# Questions and answers on a nanobody for a MoaD/ThiS family protein

The target is a MoaD/ThiS family protein from Chloroflexota, possibly one domain of it: MAIIVILPNALRPHAAYNERVFLEAATAEEAVTKLLARYPALETRLPSNLDSPPHGVALYRNGKDLRTLQGLATPLQNDDRLSIIVPEGDL
The starting binder is a nanobody, numbered sequentially along the chain: QVQLVESGGGLVQAGGSLRLSCTASGRTSSTFLMAWFRQAPGKEREFLATVSLTLGITYYMDSVKGRFTISRDKGKNTVYLQMDSLKPEDTAVYYCTAYEFGYYLTRYWGQGTQVTVSS

Modelled complex:
């Protein structure tokens, strides 16, 4: 499935300044896995439990929080948009 | 929460090999990616390799490709880093990490294991 990952402003410098990353993925898990493999610089910039305060990022498919779907097992279809969202006040 | 414990570090002569292991414990049902980083004295942490626990997909940075092999133990939250043809430049603290998707997508870090390669 050809899908689009939408990056927040803070992460774009570590993905060659792209707002949108086009990937082949069947699930949200595969999409995140392939995103990190394509842009290794993201590996050092994604929020972690070592941040102060510790935090992470939210994931949305077509505007809907993955936690209300199937989480990382959420299936993807062609032209789906997977958004990485930095929660306000966490970065 | 996810806890990560690395083991297998030590002293080895140049050209030698070591195998690192890392086990994730705690809230691991949504742990899906594990990776190895290293940090040499005076340098920033360097990403080395990653493996998907469910998909088996691996990725390596060019600096270690062909010398290091990341692998997983199927059905467990354990990964390995086989390090061959070691050089003094590989001397560093090696960190295991894992991505977990609970409330947020978050990376967890282990405490590290020292690898020292003597010439």
């Amino acid at each position: 499935m050809a899908i689009i990952v939408i990056l927040p402003n803070a992460l774009r410098p570590h993905a060659a300044y792209n707002e949108r990353v086009f990937l082949e993925a069947a699930t949200a898990e595969e999409a995140v896995t392939k995103l990190l493999a394509r842009y290794p610089a993201l590996e050092t910039r994604l929020p972690s439990n070592l941040d102060s305060p510790p935090h992470g990022v939210a994931l949305y498919r077509n505007g809907k929080d993955l936690r209300t779907l199937q989480g990382l097992a959420t299936p993807l279809q062609n032209d789906d948009r997977l958004s990485i969202i930095v929660p306000e006040g966490d970065l | 929460q996810v806890q990560l414990v690395e083991s297998g570090g030590g002293l080895v002569q140049a050209g030698g090999s070591l195998r690192l292991s890392c086990t994730a414990s705690g809230r691991t049902s949504s742990t899906f990616l594990m990776a190895w980083f290293r940090q040499a004295p005076g340098k920033e942490r360097e990403f080395l390799a990653t493996v998907s626990l469910t998909l088996g997909i691996t990725y390596y940075m060019d600096s270690v490709k062909g010398r290091f092999t990341i692998s997983r133990d199927k059905g467990k939250n354990t990964v390995y880093l086989q390090m061959d043809s070691l050089k003094p430049e590989d001397t560093a603290v090696y960190y295991c990490t894992a991505y977990e998707f609970g409330y947020y997508l978050t990376r967890y870090w282990g405490q590290g294991t020292q690898v020292t390669v003597s010439s």

Everything said here about structure and binding, outcomes included, is computed by a prediction model; none of it has been measured in an assay.

1. What verdict describes the effect on binding of the mutation Tyr99Asn, made in the starting design? Improvement, according to the prediction, so this candidate becomes the incumbent. Position 99 lies in the binder's CDR3 loop, where Tyr99 rests against the target's Leu36 and Leu46. Asn99 gives up that contact and hydrogen-bonds to the target's Glu43 instead. The binder's Thr106 also loses its packing against the target's Ser48 and Asn49. A likely reason for the gain is that a small polar side chain can satisfy the acidic Glu43, which may repay the lost contact.

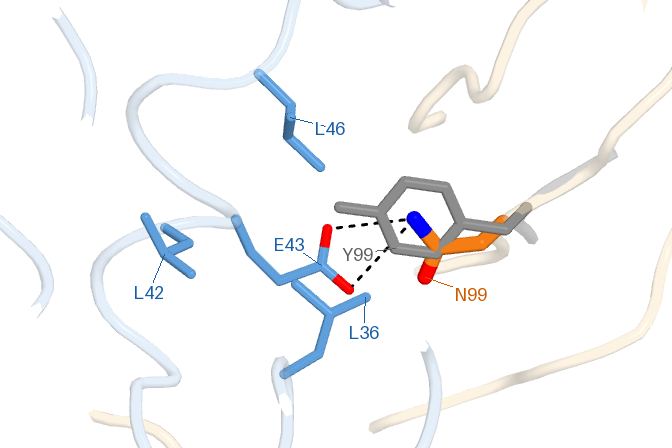
Close-up of Tyr99Asn, with the old side chain gray, the new one orange, and the target's Leu36, Leu42, Glu43 and Leu46 in blue. In every panel, a dashed line is a polar contact in that particular model; some don't hold up in repeat predictions, and the text doesn't count them.

2. After Tyr59Asp, Phe101Arg and Gly102Leu together, how well does the binder bind? Probably far less well than before, so the incumbent stays. Tyr59, in CDR2, lies on the target's Thr33, Lys34 and Ala37. In CDR3, Phe101 covers Leu59, Leu66, Arg67, Gly71 and Leu72, while the backbone of Gly102 hydrogen-bonds to Arg67. With the mutations, the model cannot place any of the three new residues reliably, so there are no new contacts to read. One plausible problem is that Arg101 brings a positive charge to a greasy patch that already holds the target's Arg67, but the three changes are not separated.

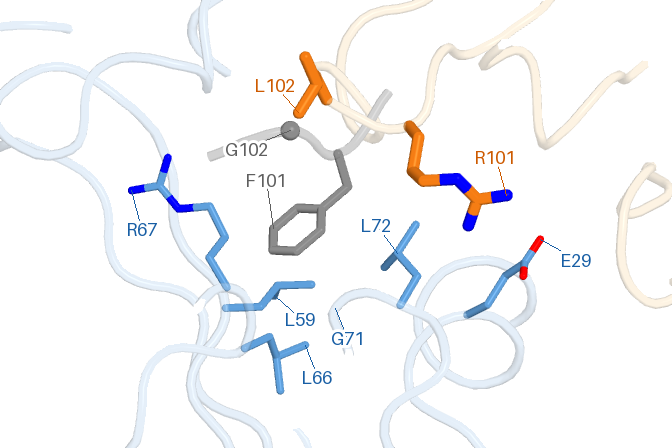
Close-up of Phe101Arg and Gly102Leu, with the target's Glu29, Leu59, Leu66, Arg67, Gly71 and Leu72.

3. Is there cause to worry that Thr50Asp with Tyr59His might wreck binding? Yes, binding is predicted to be far worse, and the incumbent is kept. Both positions are in CDR2. Thr50 only grazes the target's Ala37, and Asp50 has no lasting contact at all. His59 still rests on Ala37 but loses Thr33 and Lys34, which Tyr59 covers. The binder's Leu33 also comes away from the target's Thr33. The smaller ring of histidine probably covers less of this surface than tyrosine does, though the share of the loss due to Asp50 is unknown.

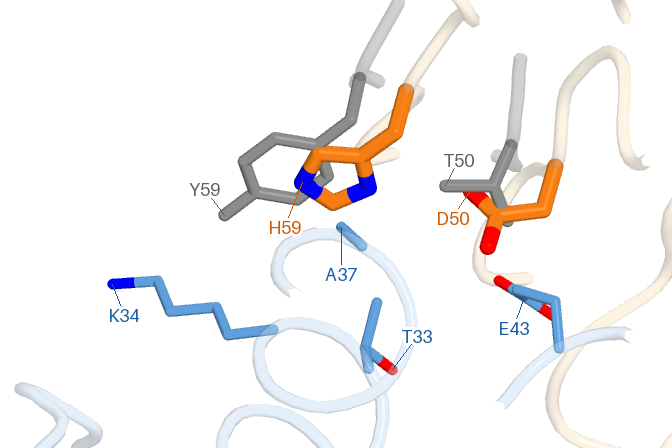
Close-up of Tyr59His and Thr50Asp, with the target's Thr33, Lys34, Ala37 and Glu43.

4. Were the binder to carry Tyr59Val and Tyr108His, how would it fare against the incumbent? Likely worse, so neither mutation is carried forward. Val59 in CDR2 keeps the target's Ala37 but loses Thr33 and Lys34. In CDR3, His108 stays against the target's Asn49, as Tyr108 does, and adds a hydrogen bond to it. Nearby, the binder's Arg107 loses its packing on Ser48. The likelier weak point is Val59, which is too small to span what tyrosine spans, but the pair was tried only together.

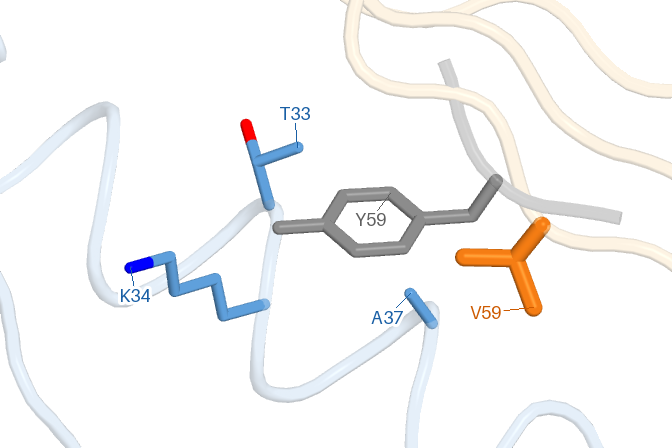
Close-up of Tyr59Val, with the target's Thr33, Lys34 and Ala37.

5. Which word fits the candidate with Tyr104Gly and Leu105Ile, stronger or weaker? Stronger, by prediction, and it becomes the new incumbent. Both residues are in CDR3. Tyr104 lies against the target's Gly56, Val57 and Ala58, whereas Gly104 merely brushes that area. Ile105 keeps its packing on Val32 and its backbone pairing with Val57, and trades side-chain packing on Val57 for Leu59. The binder's Leu33 and Tyr103 lose their contacts with the target's Thr33 and Arg67. On balance contact is lost, so the contacts do not explain the gain, nor can it be assigned to either mutation.

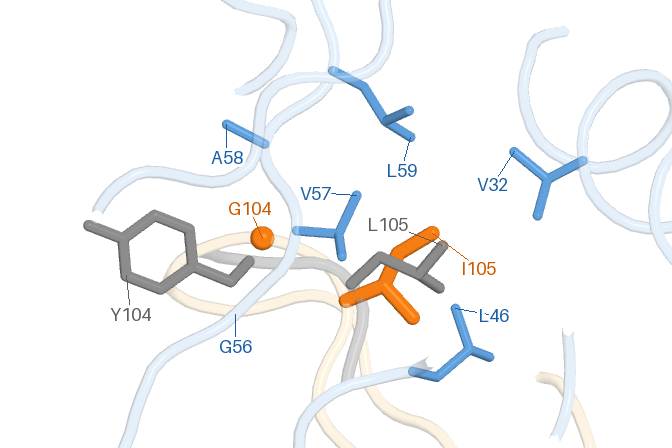
Close-up of Leu105Ile and Tyr104Gly, with the target's Val32, Leu46, Gly56, Val57, Ala58 and Leu59.

6. Should Ile105Phe be avoided? Yes, binding is predicted to drop, and the incumbent remains. This CDR3 residue was changed alone, so the loss belongs to it. Phe105 still packs against the target's Val32 and keeps the backbone pairing with Val57. It picks up side-chain contact with Leu46 and Val57 but loses Leu59. Since the surroundings are greasy and phenylalanine is too, bulk is the more likely fault: the larger ring may not fit where isoleucine does.

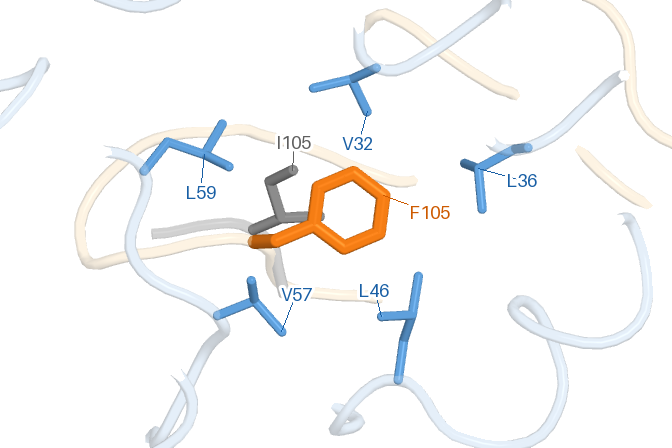
Close-up of Ile105Phe, with the target's Val32, Leu36, Leu46, Val57 and Leu59.

7. What verdict sums up Leu33Ala, Thr54Ser and Phe101Tyr in combination? Decline, as the model sees it, so the incumbent holds. Leu33, in CDR1, lightly touches the target's Thr33 and Leu36, and Ala33 reaches neither. Ser54 in CDR2 keeps the hydrogen bond that Thr54 makes to the target's Glu29. Tyr101 in CDR3 keeps Phe101's contacts with Arg67, Gly71 and Leu72. Elsewhere, the binder's Phe32 loses Glu29 and its Thr50 loses a hydrogen bond to Glu43, while Ile105 gains Leu46. Trimming Leu33 may contribute, because alanine is too short to replace it, but the set does not prove this.

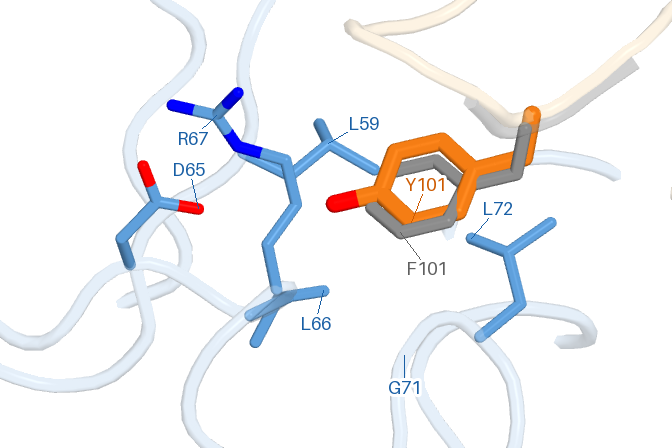
Close-up of Phe101Tyr, with the target's Leu59, Asp65, Leu66, Arg67, Gly71 and Leu72.

8. How well does the binder bind after Asn99Gln and Tyr108Glu? Probably about as well as before, so the incumbent is left unchanged. Both sites are in CDR3. Asn99 now only skims the target's Glu43 and Leu46, while the longer Gln99 hydrogen-bonds to Glu43. Glu108 replaces Tyr108's packing on the target's Asn49 with a hydrogen bond. Against that, the binder's Arg107 loses its backbone pairing with Pro47. Gains and losses may simply cancel.

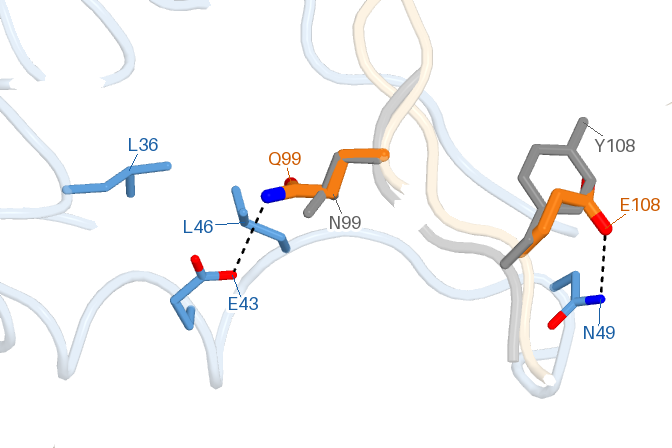
Close-up of Asn99Gln and Tyr108Glu, with the target's Leu36, Glu43, Leu46 and Asn49.

9. Might Thr54Ser, Glu100Val and Phe101Tyr together harm binding? No, they are predicted to improve it, and this candidate becomes the incumbent. Ser54 keeps the hydrogen bond to the target's Glu29, and Tyr101 keeps Arg67, Gly71 and Leu72. Position 100, in CDR3, has no lasting contact with the target as either glutamate or valine. The one listed gain is a hydrogen bond from the side chain of the binder's Thr106 to the backbone of His55. Candidate 7 shares two of these mutations, so the contrast between them points to leaving Leu33 intact, replacing Glu100, or both.

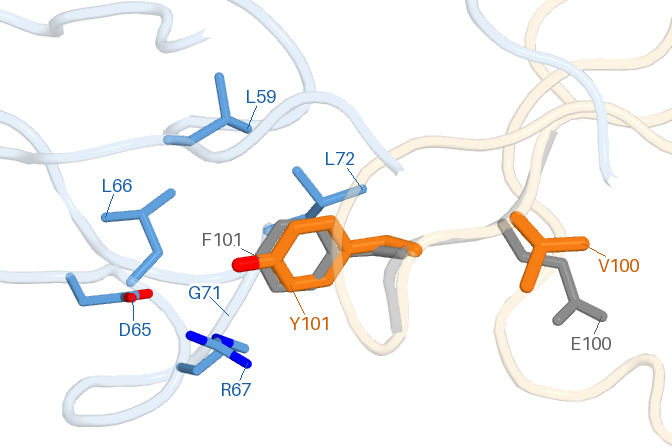
Close-up of Phe101Tyr and Glu100Val, with the target's Leu59, Asp65, Leu66, Arg67, Gly71 and Leu72.

10. How would a binder with Tyr59Phe, Arg107Asn and Tyr108Phe compare with the incumbent? It is likely worse, and is not carried forward. Tyr59 now packs on the target's Leu36, Ala37, Pro40 and Glu43 and hydrogen-bonds to Glu43. Phe59 lacks that bond and sits on Thr33, Lys34 and Ala37. In CDR3, Arg107 forms a salt bridge with Glu43, while Asn107 keeps only hydrogen bonds to it and loses backbone pairing with Asn49. Phe108 shifts from Asn49 to Ser48 and Leu50. Weaker ties to the acidic Glu43 are a reasonable explanation, since Phe59 has no hydroxyl and Asn107 no charge.

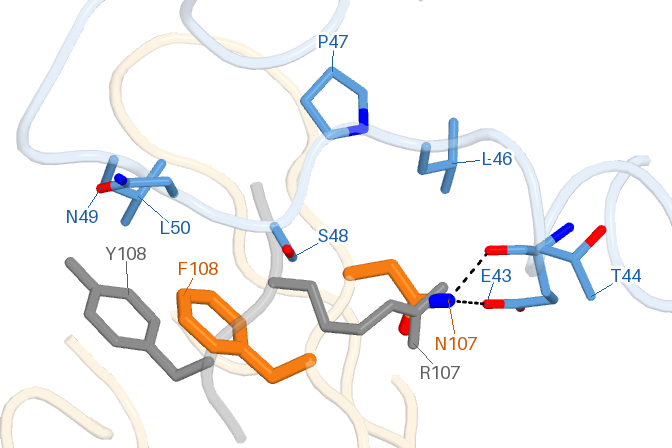
Close-up of Arg107Asn and Tyr108Phe, with the target's Glu43, Thr44, Leu46, Pro47, Ser48, Asn49 and Leu50.

11. Is Gly102Thr stronger or weaker? Neither; the prediction is about equal, and the incumbent is kept. This CDR3 position has only a glancing contact with the target's Arg67, and threonine leaves it that way. The side chain probably has too little within reach to matter much.

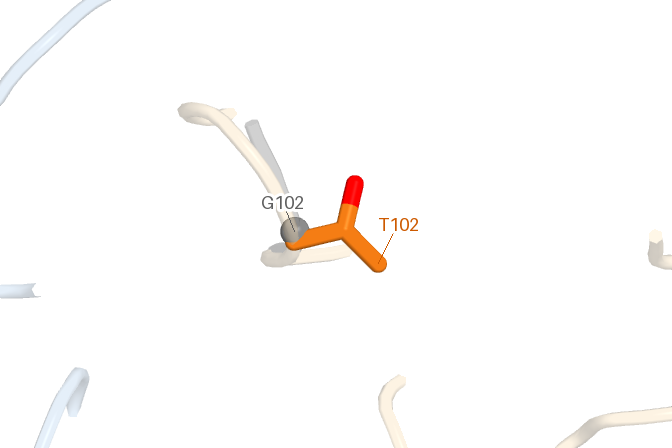
Close-up of Gly102Thr, with no target residue close enough to be drawn.

12. Should the trio Ser30Gly, Asn99Leu and Thr106Val be avoided? No, it is predicted to strengthen binding, and it becomes the incumbent. Position 30, in CDR1, has no lasting contact before or after. In CDR3, Leu99 packs firmly against the target's Leu46, where Asn99 made only light contact. Val106 gives up side-chain hydrogen bonds to the backbone of Pro47, Asn49 and His55, and packs on Ser48. The backbone of the binder's framework residue Trp109 gains a hydrogen bond to Asn49. Leucine against leucine is a natural greasy match, though the credit cannot be divided among the three.

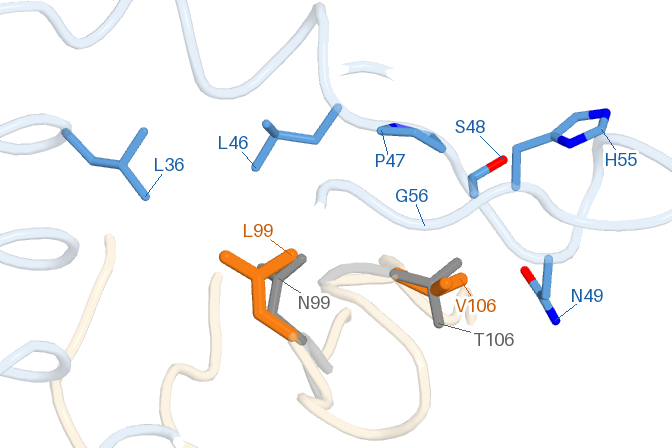
Close-up of Thr106Val and Asn99Leu, with the target's Leu36, Leu46, Pro47, Ser48, Asn49, His55 and Gly56.

13. What do Leu99Met and Tyr108Asp do to binding? Decline, by prediction, so the incumbent stands. Met99 packs on the target's Leu46, as Leu99 does, and on Leu36 as well. Asp108 keeps Tyr108's contact with Asn49 and adds a hydrogen bond. The only listed loss is the hydrogen bond from Trp109's backbone to Asn49. That may contribute, but the contacts do not fully account for the result.

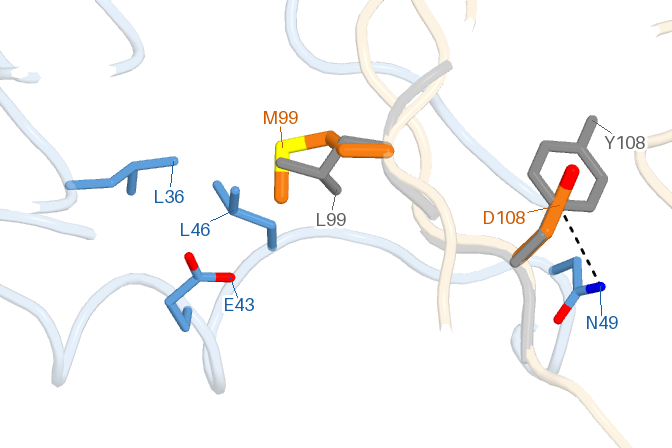
Close-up of Leu99Met and Tyr108Asp, with the target's Leu36, Glu43, Leu46 and Asn49.

14. How well does the binder bind after Ile105Trp? Probably far less well than before, and the incumbent is retained. Trp105 still meets the target's Val32 and Leu59 and adds Leu72, but the backbone pairing with Val57 disappears. Neighbouring CDR3 residues suffer too: Val106 leaves Ser48, and Arg107 loses its side-chain hydrogen bond to Glu43's backbone and its backbone pairing with Pro47. As the only mutation, Trp105 is responsible, and its sheer size probably disturbs the loop.

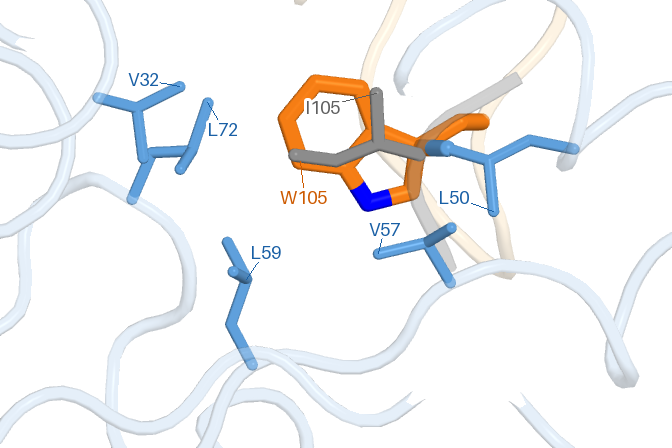
Close-up of Ile105Trp, with the target's Val32, Leu50, Val57, Leu59 and Leu72.

15. Is it right to fear that Tyr101Val, Ile105Ser and Tyr108Lys would damage binding? Yes, a large loss is predicted, and nothing is carried forward. In the incumbent, Tyr101 covers the target's Leu59, Gly71 and Leu72, Ile105 packs on Val32 and Leu59, and Tyr108 rests on Asn49. None of the three replacements can be placed with any certainty. Serine is small and polar, a poor substitute for isoleucine among greasy residues, but the share of each mutation is unknown.

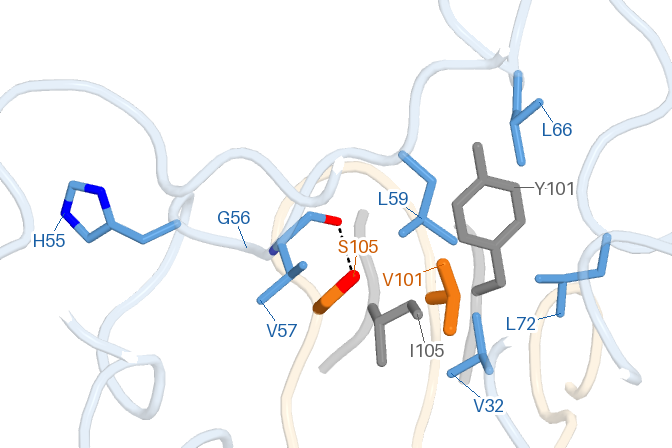
Close-up of Ile105Ser and Tyr101Val, with the target's Val32, His55, Gly56, Val57, Leu59, Leu66 and Leu72.

16. How would Phe32Leu, Gly104Phe and Arg107Leu together fare beside the incumbent? Likely far worse, so the incumbent stays. Leu32, in CDR1, keeps the target's Glu29 and Val32 but loses Leu72. Phe104 gains packing on Gly56, Val57 and Pro87. Leu107 loses the salt bridge and hydrogen bond to Glu43, along with backbone pairing to Pro47. The binder's Tyr59 also loses its hydrogen bond to Glu43. An uncharged leucine cannot answer the acid, which may be a large part of the loss, though three changes are mixed here.

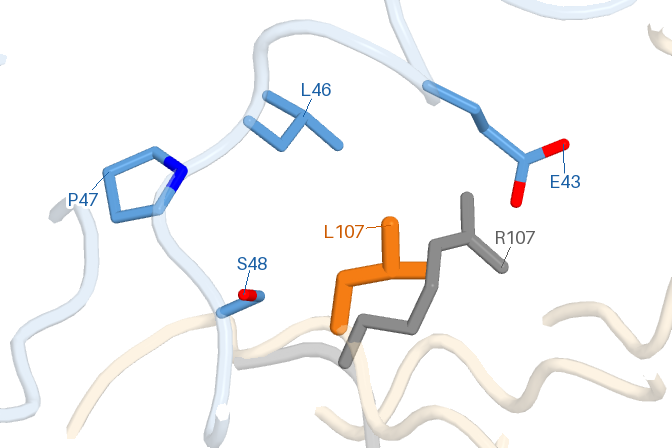
Close-up of Arg107Leu, with the target's Glu43, Leu46, Pro47 and Ser48.

17. Stronger or weaker: which describes Phe32Gly? Weaker, and by a large margin in the prediction, so the incumbent is unchanged. Phe32 packs on the target's Glu29, Val32 and Leu72; Gly32 loses Val32 and just skims the other two. New contacts from the binder's Ser52 to Glu29 and Tyr101 to Leu66 do not make up for it. This mutation stands alone, and the simplest reading is that glycine has no side chain to fill the space.

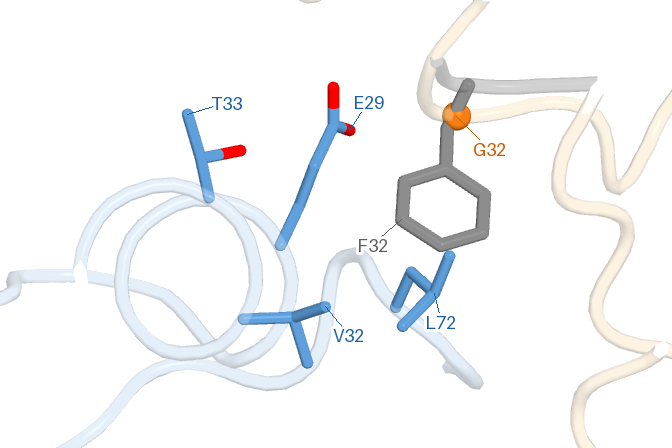
Close-up of Phe32Gly, with the target's Glu29, Val32, Thr33 and Leu72.

18. Should Tyr59Asn with Val106His be avoided? Yes, binding is predicted to drop, and the incumbent is kept. Asn59 holds on to Ala37 but loses the target's Leu36, Pro40 and Glu43. His106 keeps Val106's packing on Ser48, and adds Asn49 and hydrogen bonds to the backbone of both. Those additions evidently do not rescue the candidate. Asparagine is probably too small to replace tyrosine's broad contact, although the two mutations were not tested apart.

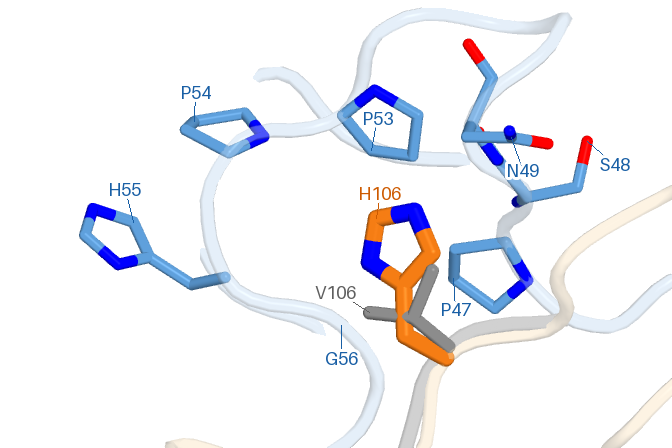
Close-up of Val106His, with the target's Pro47, Ser48, Asn49, Pro53, Pro54, His55 and Gly56.

19. What verdict describes Ser52Leu, Gly102Trp and Tyr108Ser? Decline, and a large one by prediction, so the incumbent survives. Leu52, in CDR2, packs on the target's Glu29 and Thr33, which Ser52 scarcely meets. Trp102 adds nothing beyond a light touch on Arg67, and Ser108 nearly lets go of Asn49. The CDR2 residues Leu55, Ile57 and Tyr59 lose Glu30, Thr33 and Leu36 respectively. The bulkier Leu52 may crowd its neighbours, but the combination hides which mutation costs most.

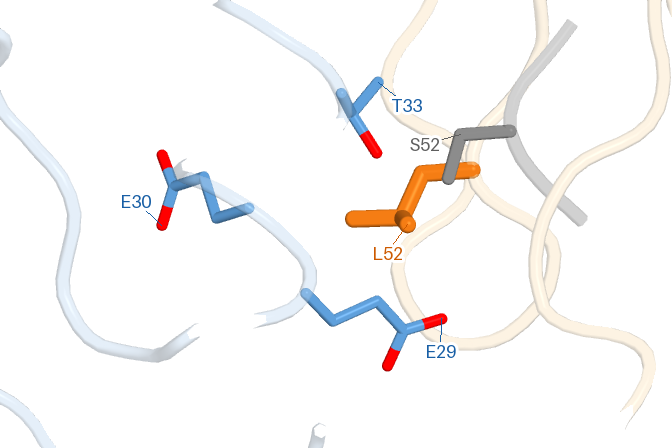
Close-up of Ser52Leu, with the target's Glu29, Glu30 and Thr33.

Which design is best overall? It is candidate 12, predicted to bind far better than the start. It carries Ser30Gly, Thr54Ser, Tyr99Leu, Glu100Val, Phe101Tyr, Tyr104Gly, Leu105Ile and Thr106Val: QVQLVESGGGLVQAGGSLRLSCTASGRTSGTFLMAWFRQAPGKEREFLATVSLSLGITYYMDSVKGRFTISRDKGKNTVYLQMDSLKPEDTAVYYCTALVYGYGIVRYWGQGTQVTVSS

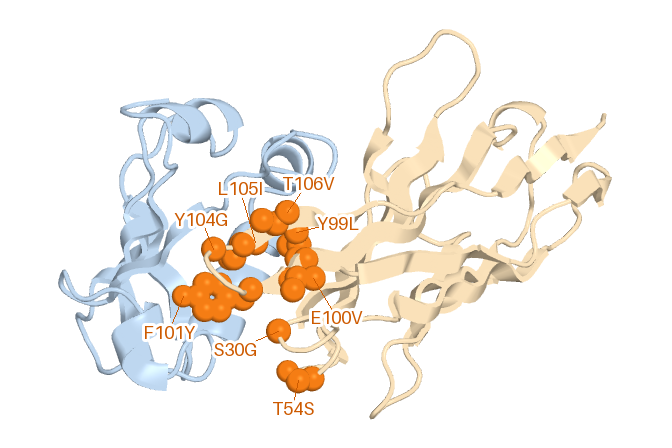
The whole final complex, with the target pale blue, the binder pale orange, and the side chains that differ from the start shown as orange spheres.

What, then, does this target want from a binder? The predictions favor a greasy, well-fitted centre with a charged and polar rim. At position 32 they favor phenylalanine against Val32 and Leu72; glycine alone is very costly. At 105 they favor isoleucine, since phenylalanine and tryptophan each lose on their own, and serine fails in company.

Near the target's Glu43, they favor Tyr59 and Arg107. Every replacement tried at either position loses, though always alongside other mutations. Position 99 is more flexible: asparagine alone beats tyrosine, and leucine does well as part of a set. Position 101 accepts phenylalanine or tyrosine, while arginine and valine appear only in failing combinations. Serine or threonine at 54 keeps the hydrogen bond to Glu29.

Tyr108 is best left alone, as no change there has brought a predicted gain, and threonine at 102 offers none either. What to avoid, above all, is oversized side chains at 105, an empty space at 32, and the loss of the partners that hold Glu43. New contacts alone are no guarantee: several candidates gain them and are still predicted to bind less well.